# Fitting a Nanobody to a Charged, Greasy Helical Surface

A helical surface that mixes charge with grease is awkward to bind. Glutamates call for positive or hydrogen-bonding partners, arginines can repel those same partners, and the alanines and leucines between them reward snug, water-excluding contact. A good binder must satisfy all three within a few loops.

The target here is an ArsR-family transcriptional regulator from Pseudomonadota, a DNA-binding protein, shown as a sequence that may be only one of its domains. The binder is a nanobody, which meets its target mainly through three loops, CDR1, CDR2 and CDR3. Every structure and every binding effect described below was inferred by computation, not observed in an experiment. Whether any of these designs really binds is unknown.

Target sequence: MTQLQVRRTEAANACIEVLDTAFFNALCEPVRVQLVRALVLQGEADIQTIAAGFKQDRSVISRHLQVLEKAGIVFSTKTGRHQIFQLNGPEIVERMEAMLRLMRTLVPICCPGR

Starting nanobody: QVQLVESGGGLVQAGGSLRLSCAASGRTFSRYNMGWFRQAPGKEREFVAAISSDGGRTYYADSVKGRFTISRDNAKNTVYLQMNSLKPEDTAVYYCAAGYGGLGSGLYGVLVTYWGQGTQVTVSS

In silico complex, binder last:
């Protein structure tokens, strides 16, 4: 393989490892994007408060929140009997910054124009 | 925010063994891919080994395959590098690294988010 072919193969593999992740899969569902929006607006909320703004029932909303939590996009804490959900802003930023670093590395390899 | 602290470095005779540890502080250790890099005096930092966040995939530089083994314990927020059959050429500062992707590629270093401060390994002939 040429040096360029080696670099392109490495870049393609790195793309798959960053793009094919639970993080992006969690955001590829419109209801989960709307849940993120709801938490941006409210700051934090329990499941009952979040679900009141959605047509889906509480159990469906809870499952979507669990997907977001497993992906690191939201986190929850227990306060008494309530589970309070919030956005995990610092982790979201870390992942986006890593993605940006990858894209900056890939542009000279895939797109060598001027 | 994650802090990485390496330990286990030292002086060892050629042919000997050392086990490096890297303790991670902060949240979400289990979502990071972890790895080890090393830097000998006057040389650029080079990749040594990496392990996926779930531990199911491992990668090694050709120069260490068969001699070094990376592992992780997510319950203890710790990654390890078992170094056997050490050679003088393995002398370097070893750095723990945490990041999100790029395993098995030359781009892993670009995707590192956190670096440790390093631990010295010296292999005498």
């Amino acid at each position: 393989m040429t040096q360029l072919q080696v670099r392109r193969t490495e870049a393609a593999n790195a793309c798959i490892e960053v793009l094919d992740t639970a993080f992006f899969n969690a955001l590829c569902e419109p209801v989960r994007v709307q849940l993120v929006r709801a938490l941006v607006l409210q700051g934090e909320a329990d499941i009952q408060t979040i679900a009141a703004g959605f047509k889906q029932d509480r159990s469906v909303i809870s499952r979507h929140l669990q997907v977001l939590e497993k992906a690191g996009i939201v986190f929850s804490t227990k306060t008494g009997r309530h589970q309070i959900f919030q956005l995990n802003g610092p982790e979201i930023v870390e992942r986006m910054e890593a993605m940006l670093r990858l894209m900056r590395t890939l542009v000279p390899i895939c797109c060598p124009g001027r | 925010q994650v802090q990485l602290v390496e330990s286990g470095g030292g002086l060892v005779q050629a042919g000997g063994s050392l086990r490096l540890s890297c303790a991670a502080s902060g949240r979400t250790f289990s979502r990071y891919n972890m790895g080890w890099f090393r830097q000998a005096p006057g040389k650029e930092r080079e990749f040594v080994a990496a392990i996926s966040s779930d531990g199911g995939r491992t990668y090694y530089a050709d120069s260490v395959k068969g001699r070094f083994t990376i592992s992780r314990d997510n319950a203890k927020n710790t990654v390890y590098l078992q170094m056997n059959s050490l050679k003088p050429e393995d002398t370097a500062v070893y750095y723990c690294a945490a990041g999100y992707g790029g395993l098995g590629s030359g781009l892993y270093g670009v995707l590192v988010t956190y670096w440790g401060q390093g631990t010295q390994v010296t292999v005498s002939s």

Residues are numbered sequentially along each chain. The starting nanobody had no reliably modelled placement on the target, so its own contacts cannot be described. Each mutant below was built from the best design so far and compared with it.

## CDR1, CDR2 and the far side of CDR3

The first mutant combined R57S in CDR2 with G106R in CDR3. It looked like neither a better nor a worse predicted binder than the starting design, which therefore stayed in place. In the model, the binder's new R106 formed a salt bridge with the target's E10, a natural pairing of opposite charges, while S57 made no lasting contact with the target. One plausible reading is that a single salt bridge at an exposed site repays little of the cost of holding a long, flexible side chain still.

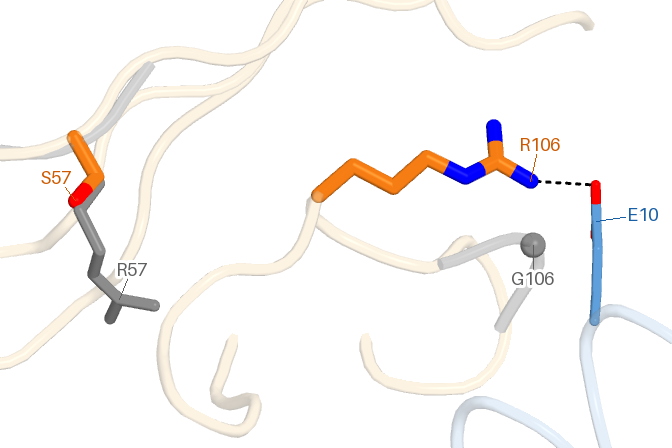
Close-up of R57S/G106R, with the old side chains in gray, the new ones in orange and target residue E10 in blue; the old binder is laid onto the new pose. In every panel, a dashed line is a polar contact in that particular model; the description keeps to bonds found in a majority of the models.

The second mutant carried Y32R in CDR1, R57S in CDR2, and L107Y and L111V in CDR3. With these four swaps introduced, the complex with the target was predicted to be tighter, and this mutant became the best design so far. R32 formed a salt bridge with the target's E94. Y107 settled among E10, A11, A14, L102, T105, L106 and I109, a mostly greasy stretch with polar edges that should suit a tyrosine, which has both a ring and a hydroxyl. V111 made only slight contact with A98, R101 and L102, and S57 again touched nothing steadily. The swaps arrived together, so the gain cannot be assigned to any one of them.

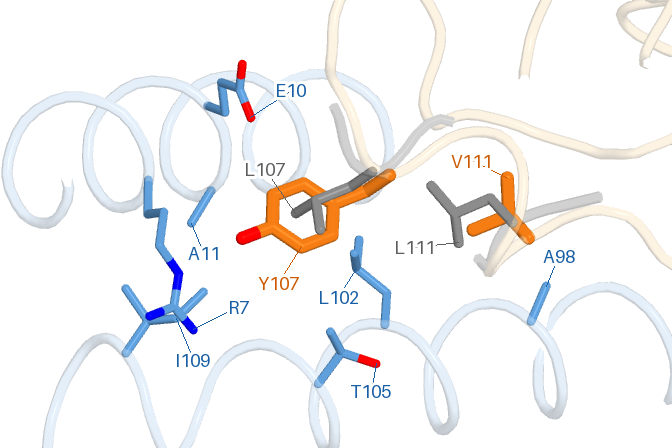
Close-up of L107Y and L111V, with target residues R7, E10, A11, A98, L102, T105 and I109.

## Residues 100 and 110, beside E91 and R101

Next came Y100D, in CDR3. Predicted affinity following this swap turned out much lower, and the best design so far was kept. Before the swap, the binder's Y100 hydrogen-bonded to the target's E91 and lay against E91 and R95. With D100 the model gave no trustworthy placement, so the new contacts are unknown. The likely loss is the broad aromatic ring, which a short acid cannot replace.

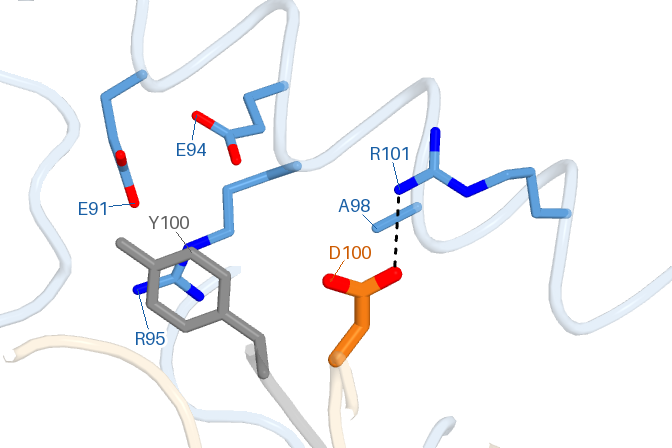
Close-up of Y100D, with target residues E91, E94, R95, A98 and R101.

V110Q changed a different CDR3 position. This mutant looked like a worse predicted binder than the best design so far, which was retained. V110 had rested against the target's R101, L102 and T105, while its backbone hydrogen-bonded to R101. No dependable pose was available for Q110. Glutamine is larger and more polar than valine, so it was probably a poorer match for the greasy part of this contact.

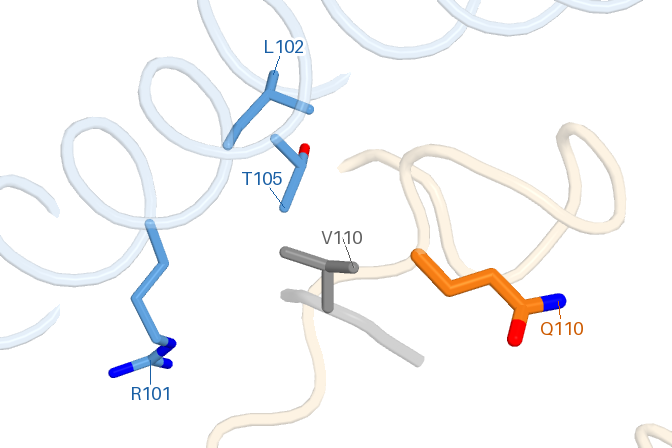
Close-up of V110Q, with target residues R101, L102 and T105.

Y100E returned to position 100 with a longer acid. When it was introduced, the complex was predicted to be far weaker, and the design did not change. The contacts at stake were the same ones Y100 made with E91 and R95, and E100 could not be placed with confidence. The extra length still supplies no ring, which may be why it did not help.

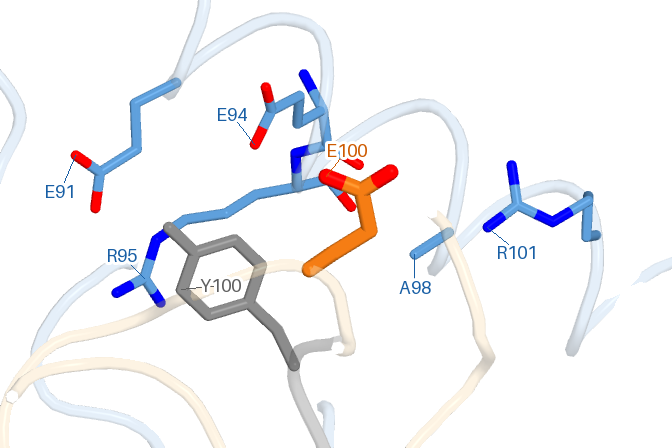
Close-up of Y100E, with target residues E91, E94, R95, A98 and R101; the mutant is laid onto the earlier design's pose.

Y100R put the opposite charge at the same position. Predicted affinity after the swap was again much lower, and the best design so far stood. An arginine might seem a good partner for E91, yet R100 had no reliable pose. Since acidic and basic side chains both fared badly in the predictions, the missing ring explains the pattern better than the sign of the charge.

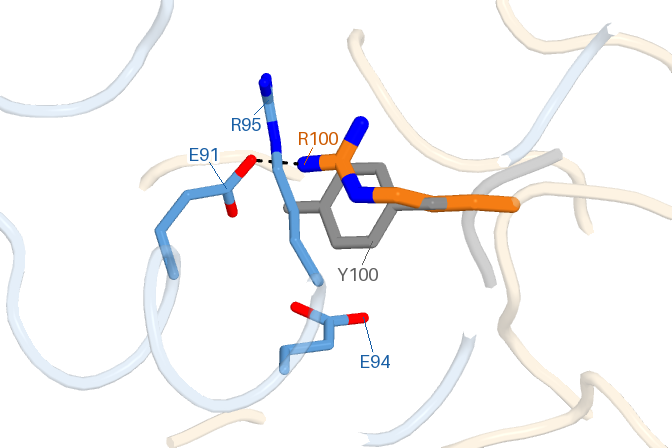
Close-up of Y100R, with target residues E91, E94 and R95.

## The helical groove around residue 107

Y107I tested the CDR3 residue that lay among E10, A11, A14, L102, T105, L106 and I109 of the target. The mutant looked like a worse predicted binder, so Y107 was retained. I107 had no confident placement. Isoleucine is greasy enough for the alanines and leucines, but it is smaller than tyrosine and has no ring, so it probably filled the site less completely.

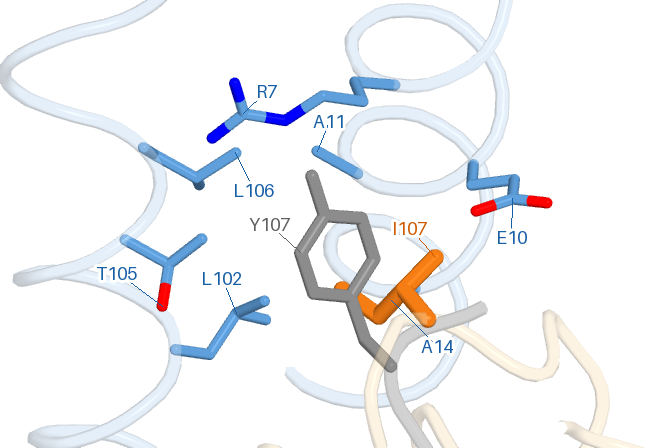
Close-up of Y107I, with target residues R7, E10, A11, A14, L102, T105 and L106.

Y100L/V111F changed two CDR3 positions at once. With both swaps introduced, the complex was predicted to be far weaker, and neither was carried forward. Y100 had its contacts with E91 and R95 to lose, whereas V111 had only grazed A98, R101 and L102. Neither new side chain could be placed reliably. Losing the ring at 100 would fit the earlier mutants there, but the bulkier F111 may have contributed, and this pair cannot separate the two.

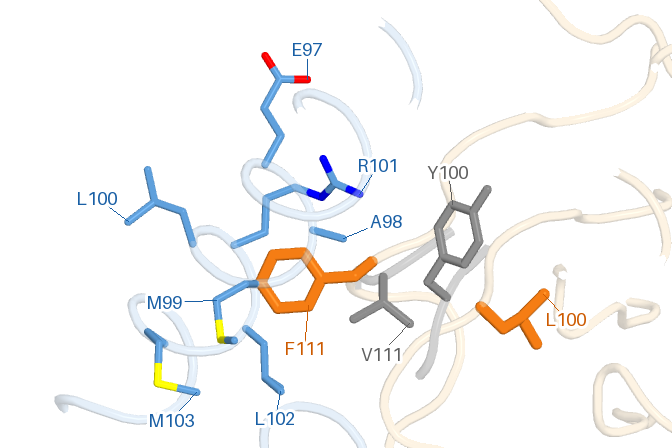
Close-up of Y100L/V111F, with target residues E97, A98, M99, L100, R101, L102 and M103; the mutant is laid onto the earlier design's pose.

G102Y/Y107L was another CDR3 pair. Predicted affinity turned out much lower, and the best design so far was unchanged. G102 had offered a backbone hydrogen bond to the target's E17, and Y107 had filled its mostly greasy site. Neither Y102 nor L107 had a trustworthy pose. The smaller, ringless leucine probably gave up contact, as isoleucine may have done, but the share of the loss due to G102Y is unknown.

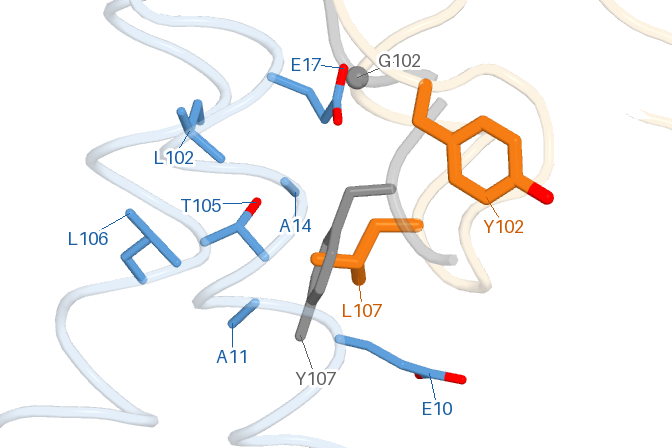
Close-up of G102Y/Y107L, with target residues E10, A11, A14, E17, L102, T105 and L106.

## The rim: CDR1, E17 and the E91–E94 ridge

T28G/T113S paired a CDR1 swap with a CDR3 swap. This mutant looked like a far better predicted binder than the best design so far and replaced it. T28 had leaned on the target's E91, which G28 only grazed. S113 kept T113's contact with E94, and the binder's Q1 gained a contact with P90. These modest changes do not account for so large a predicted gain. Both new residues are smaller, so relief of crowding is possible, but the two swaps were never separated.

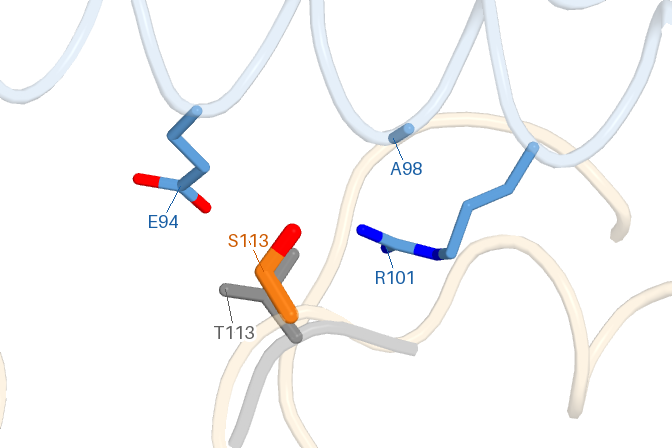
Close-up of T113S, from the T28G/T113S mutant, with target residues E94, A98 and R101.

L103N swapped a greasy CDR3 side chain for a polar one. With it introduced, the complex was predicted to be no different, so L103 stayed. The backbone at 103 hydrogen-bonded to the target's E17 both before and after, and R31 of the binder gained a contact with A71. Because the backbone makes the bond, the side chain probably matters little here.

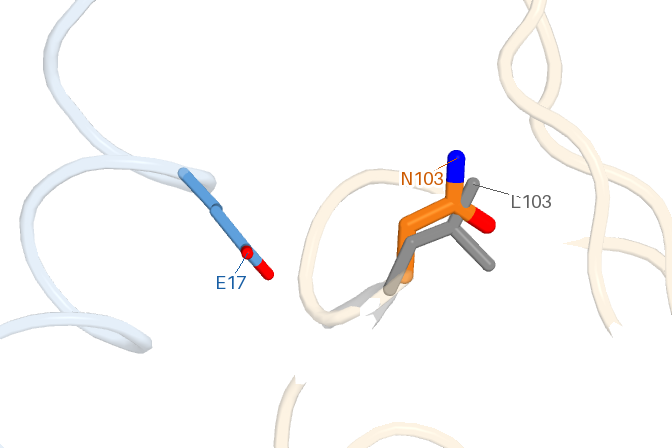
Close-up of L103N, with target residue E17.

R27M altered CDR1. Predicted affinity following the swap was lower, and R27 was kept. R27 had rested on the target's F75, while M27 held no steady contact. Q1 also lost its contact with P90. R32 gained a salt bridge with E91, which evidently did not make up the difference in the prediction. Methionine lacks arginine's charged, hydrogen-bonding end, which may be why it held on less well.

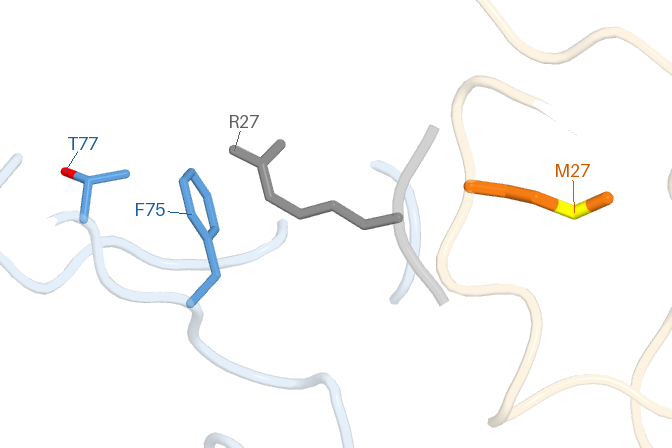
Close-up of R27M, with target residues F75 and T77.

Y100F removed only the hydroxyl from the residue at 100. The mutant looked like a better predicted binder and became the best design so far. F100 kept the contacts with E91, E94 and R95 but gave up the hydrogen bond to E91. This suggests that the ring does most of the work and that the hydroxyl is dispensable.

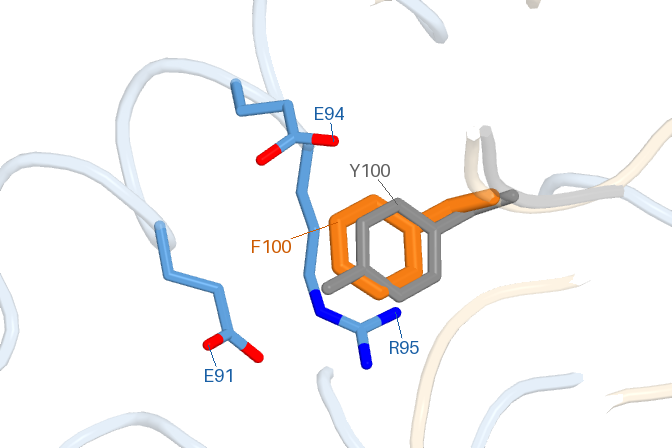
Close-up of Y100F, with target residues E91, E94 and R95.

G28V put a branched, greasy side chain into CDR1. When it was introduced, the complex was predicted to be weaker, and G28 remained. G28 had only brushed E91, and V28 touched nothing steadily. R32 gained a salt bridge with E91 and Y114 a hydrogen bond to E94, but R27 lost its contact with F75. The added bulk may have disturbed the neighbouring part of CDR1.

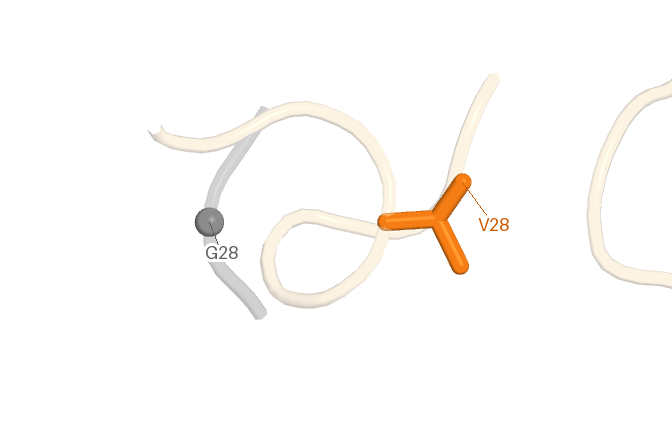
Close-up of G28V, with the old binder laid onto the new pose; no target residue lies close enough to be drawn.

## Across the interface: residues 32, 107 and 108

R32Y/Y107L joined a CDR1 swap to a CDR3 swap. Predicted affinity came out much lower, and both original residues stayed. The salt bridge between R32 and the target's E94 shrank to a faint touch from Y32. L107 kept only A11 from the set of neighbours Y107 had held, and the backbone bond from L103 to E17 disappeared. Losing a charge pair and a large ring would plausibly both hurt, but their shares cannot be told apart.

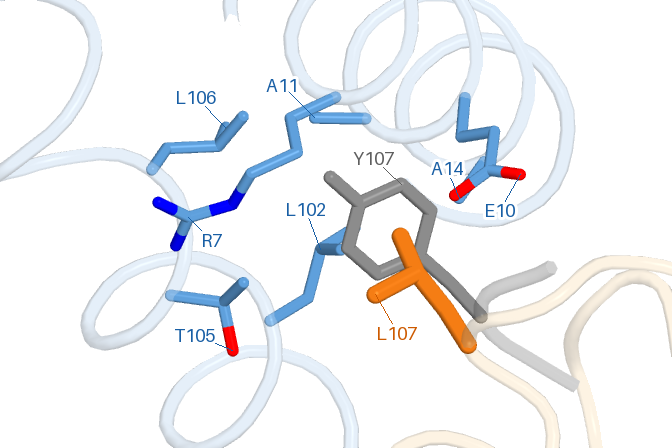
Close-up of Y107L, from the R32Y/Y107L mutant, with target residues R7, E10, A11, A14, L102, T105 and L106.

Y108F removed a hydroxyl from CDR3. This mutant looked like a better predicted binder and became the best design so far. Neither Y108 nor F108 touched the target steadily. Elsewhere, the backbone of V111 gained a hydrogen bond to R101, while S113 lost one to E94. These contacts do not clearly explain the improvement.

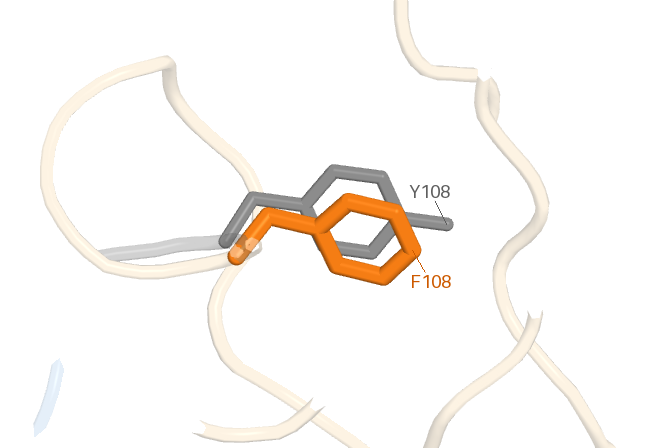
Close-up of Y108F; no target residue lies close enough to be drawn.

## The overall best design

The Y108F mutant ended as the overall best, predicted to bind far better than the starting nanobody. It carries T28G, Y32R, R57S, Y100F, L107Y, Y108F, L111V and T113S.

Final nanobody: QVQLVESGGGLVQAGGSLRLSCAASGRGFSRRNMGWFRQAPGKEREFVAAISSDGGSTYYADSVKGRFTISRDNAKNTVYLQMNSLKPEDTAVYYCAAGFGGLGSGYFGVVVSYWGQGTQVTVSS

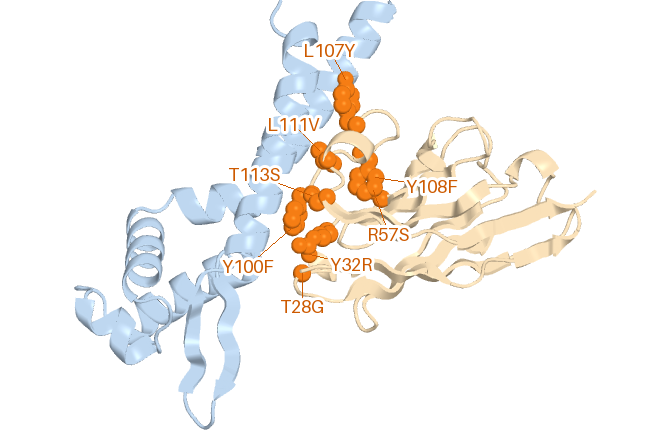
The whole final complex, with the target in pale blue, the binder in pale orange, and the side chains that differ from the start as orange spheres.

## What this target wants from a binder

The predictions favor a flat aromatic ring at position 100, against E91, E94 and R95. Phenylalanine did better than tyrosine, while aspartate, glutamate and arginine each did far worse. Leucine also failed there, though only alongside V111F.

Position 107 favors tyrosine, set among E10, A14, L102, T105 and L106. Isoleucine alone was worse, and leucine was part of two much weaker pairs. At 110, valine is favored over glutamine, and the backbone from 110 to 112 bonds to R101. At 102 and 103 the backbone bonds to E17. The side chain at 103 seems free to vary, while a large one at 102 remains suspect but was never tested alone.

In CDR1, arginine at 27 is favored over methionine for its contact with F75. Arginines at 31 and 32 pair with E91 and E94, a sensible match of charges, although neither was tested alone. Position 28 seems to want little bulk: valine was worse than glycine, but glycine's own arrival was tied to T113S.

Some preferences remain unexplained or unproven, including phenylalanine at 108 and the separate effects of R57S and L111V. The broad advice is to avoid charge at 100, ringless side chains at 107 and added bulk at 28, and not to count on a new salt bridge alone to improve the predicted binding.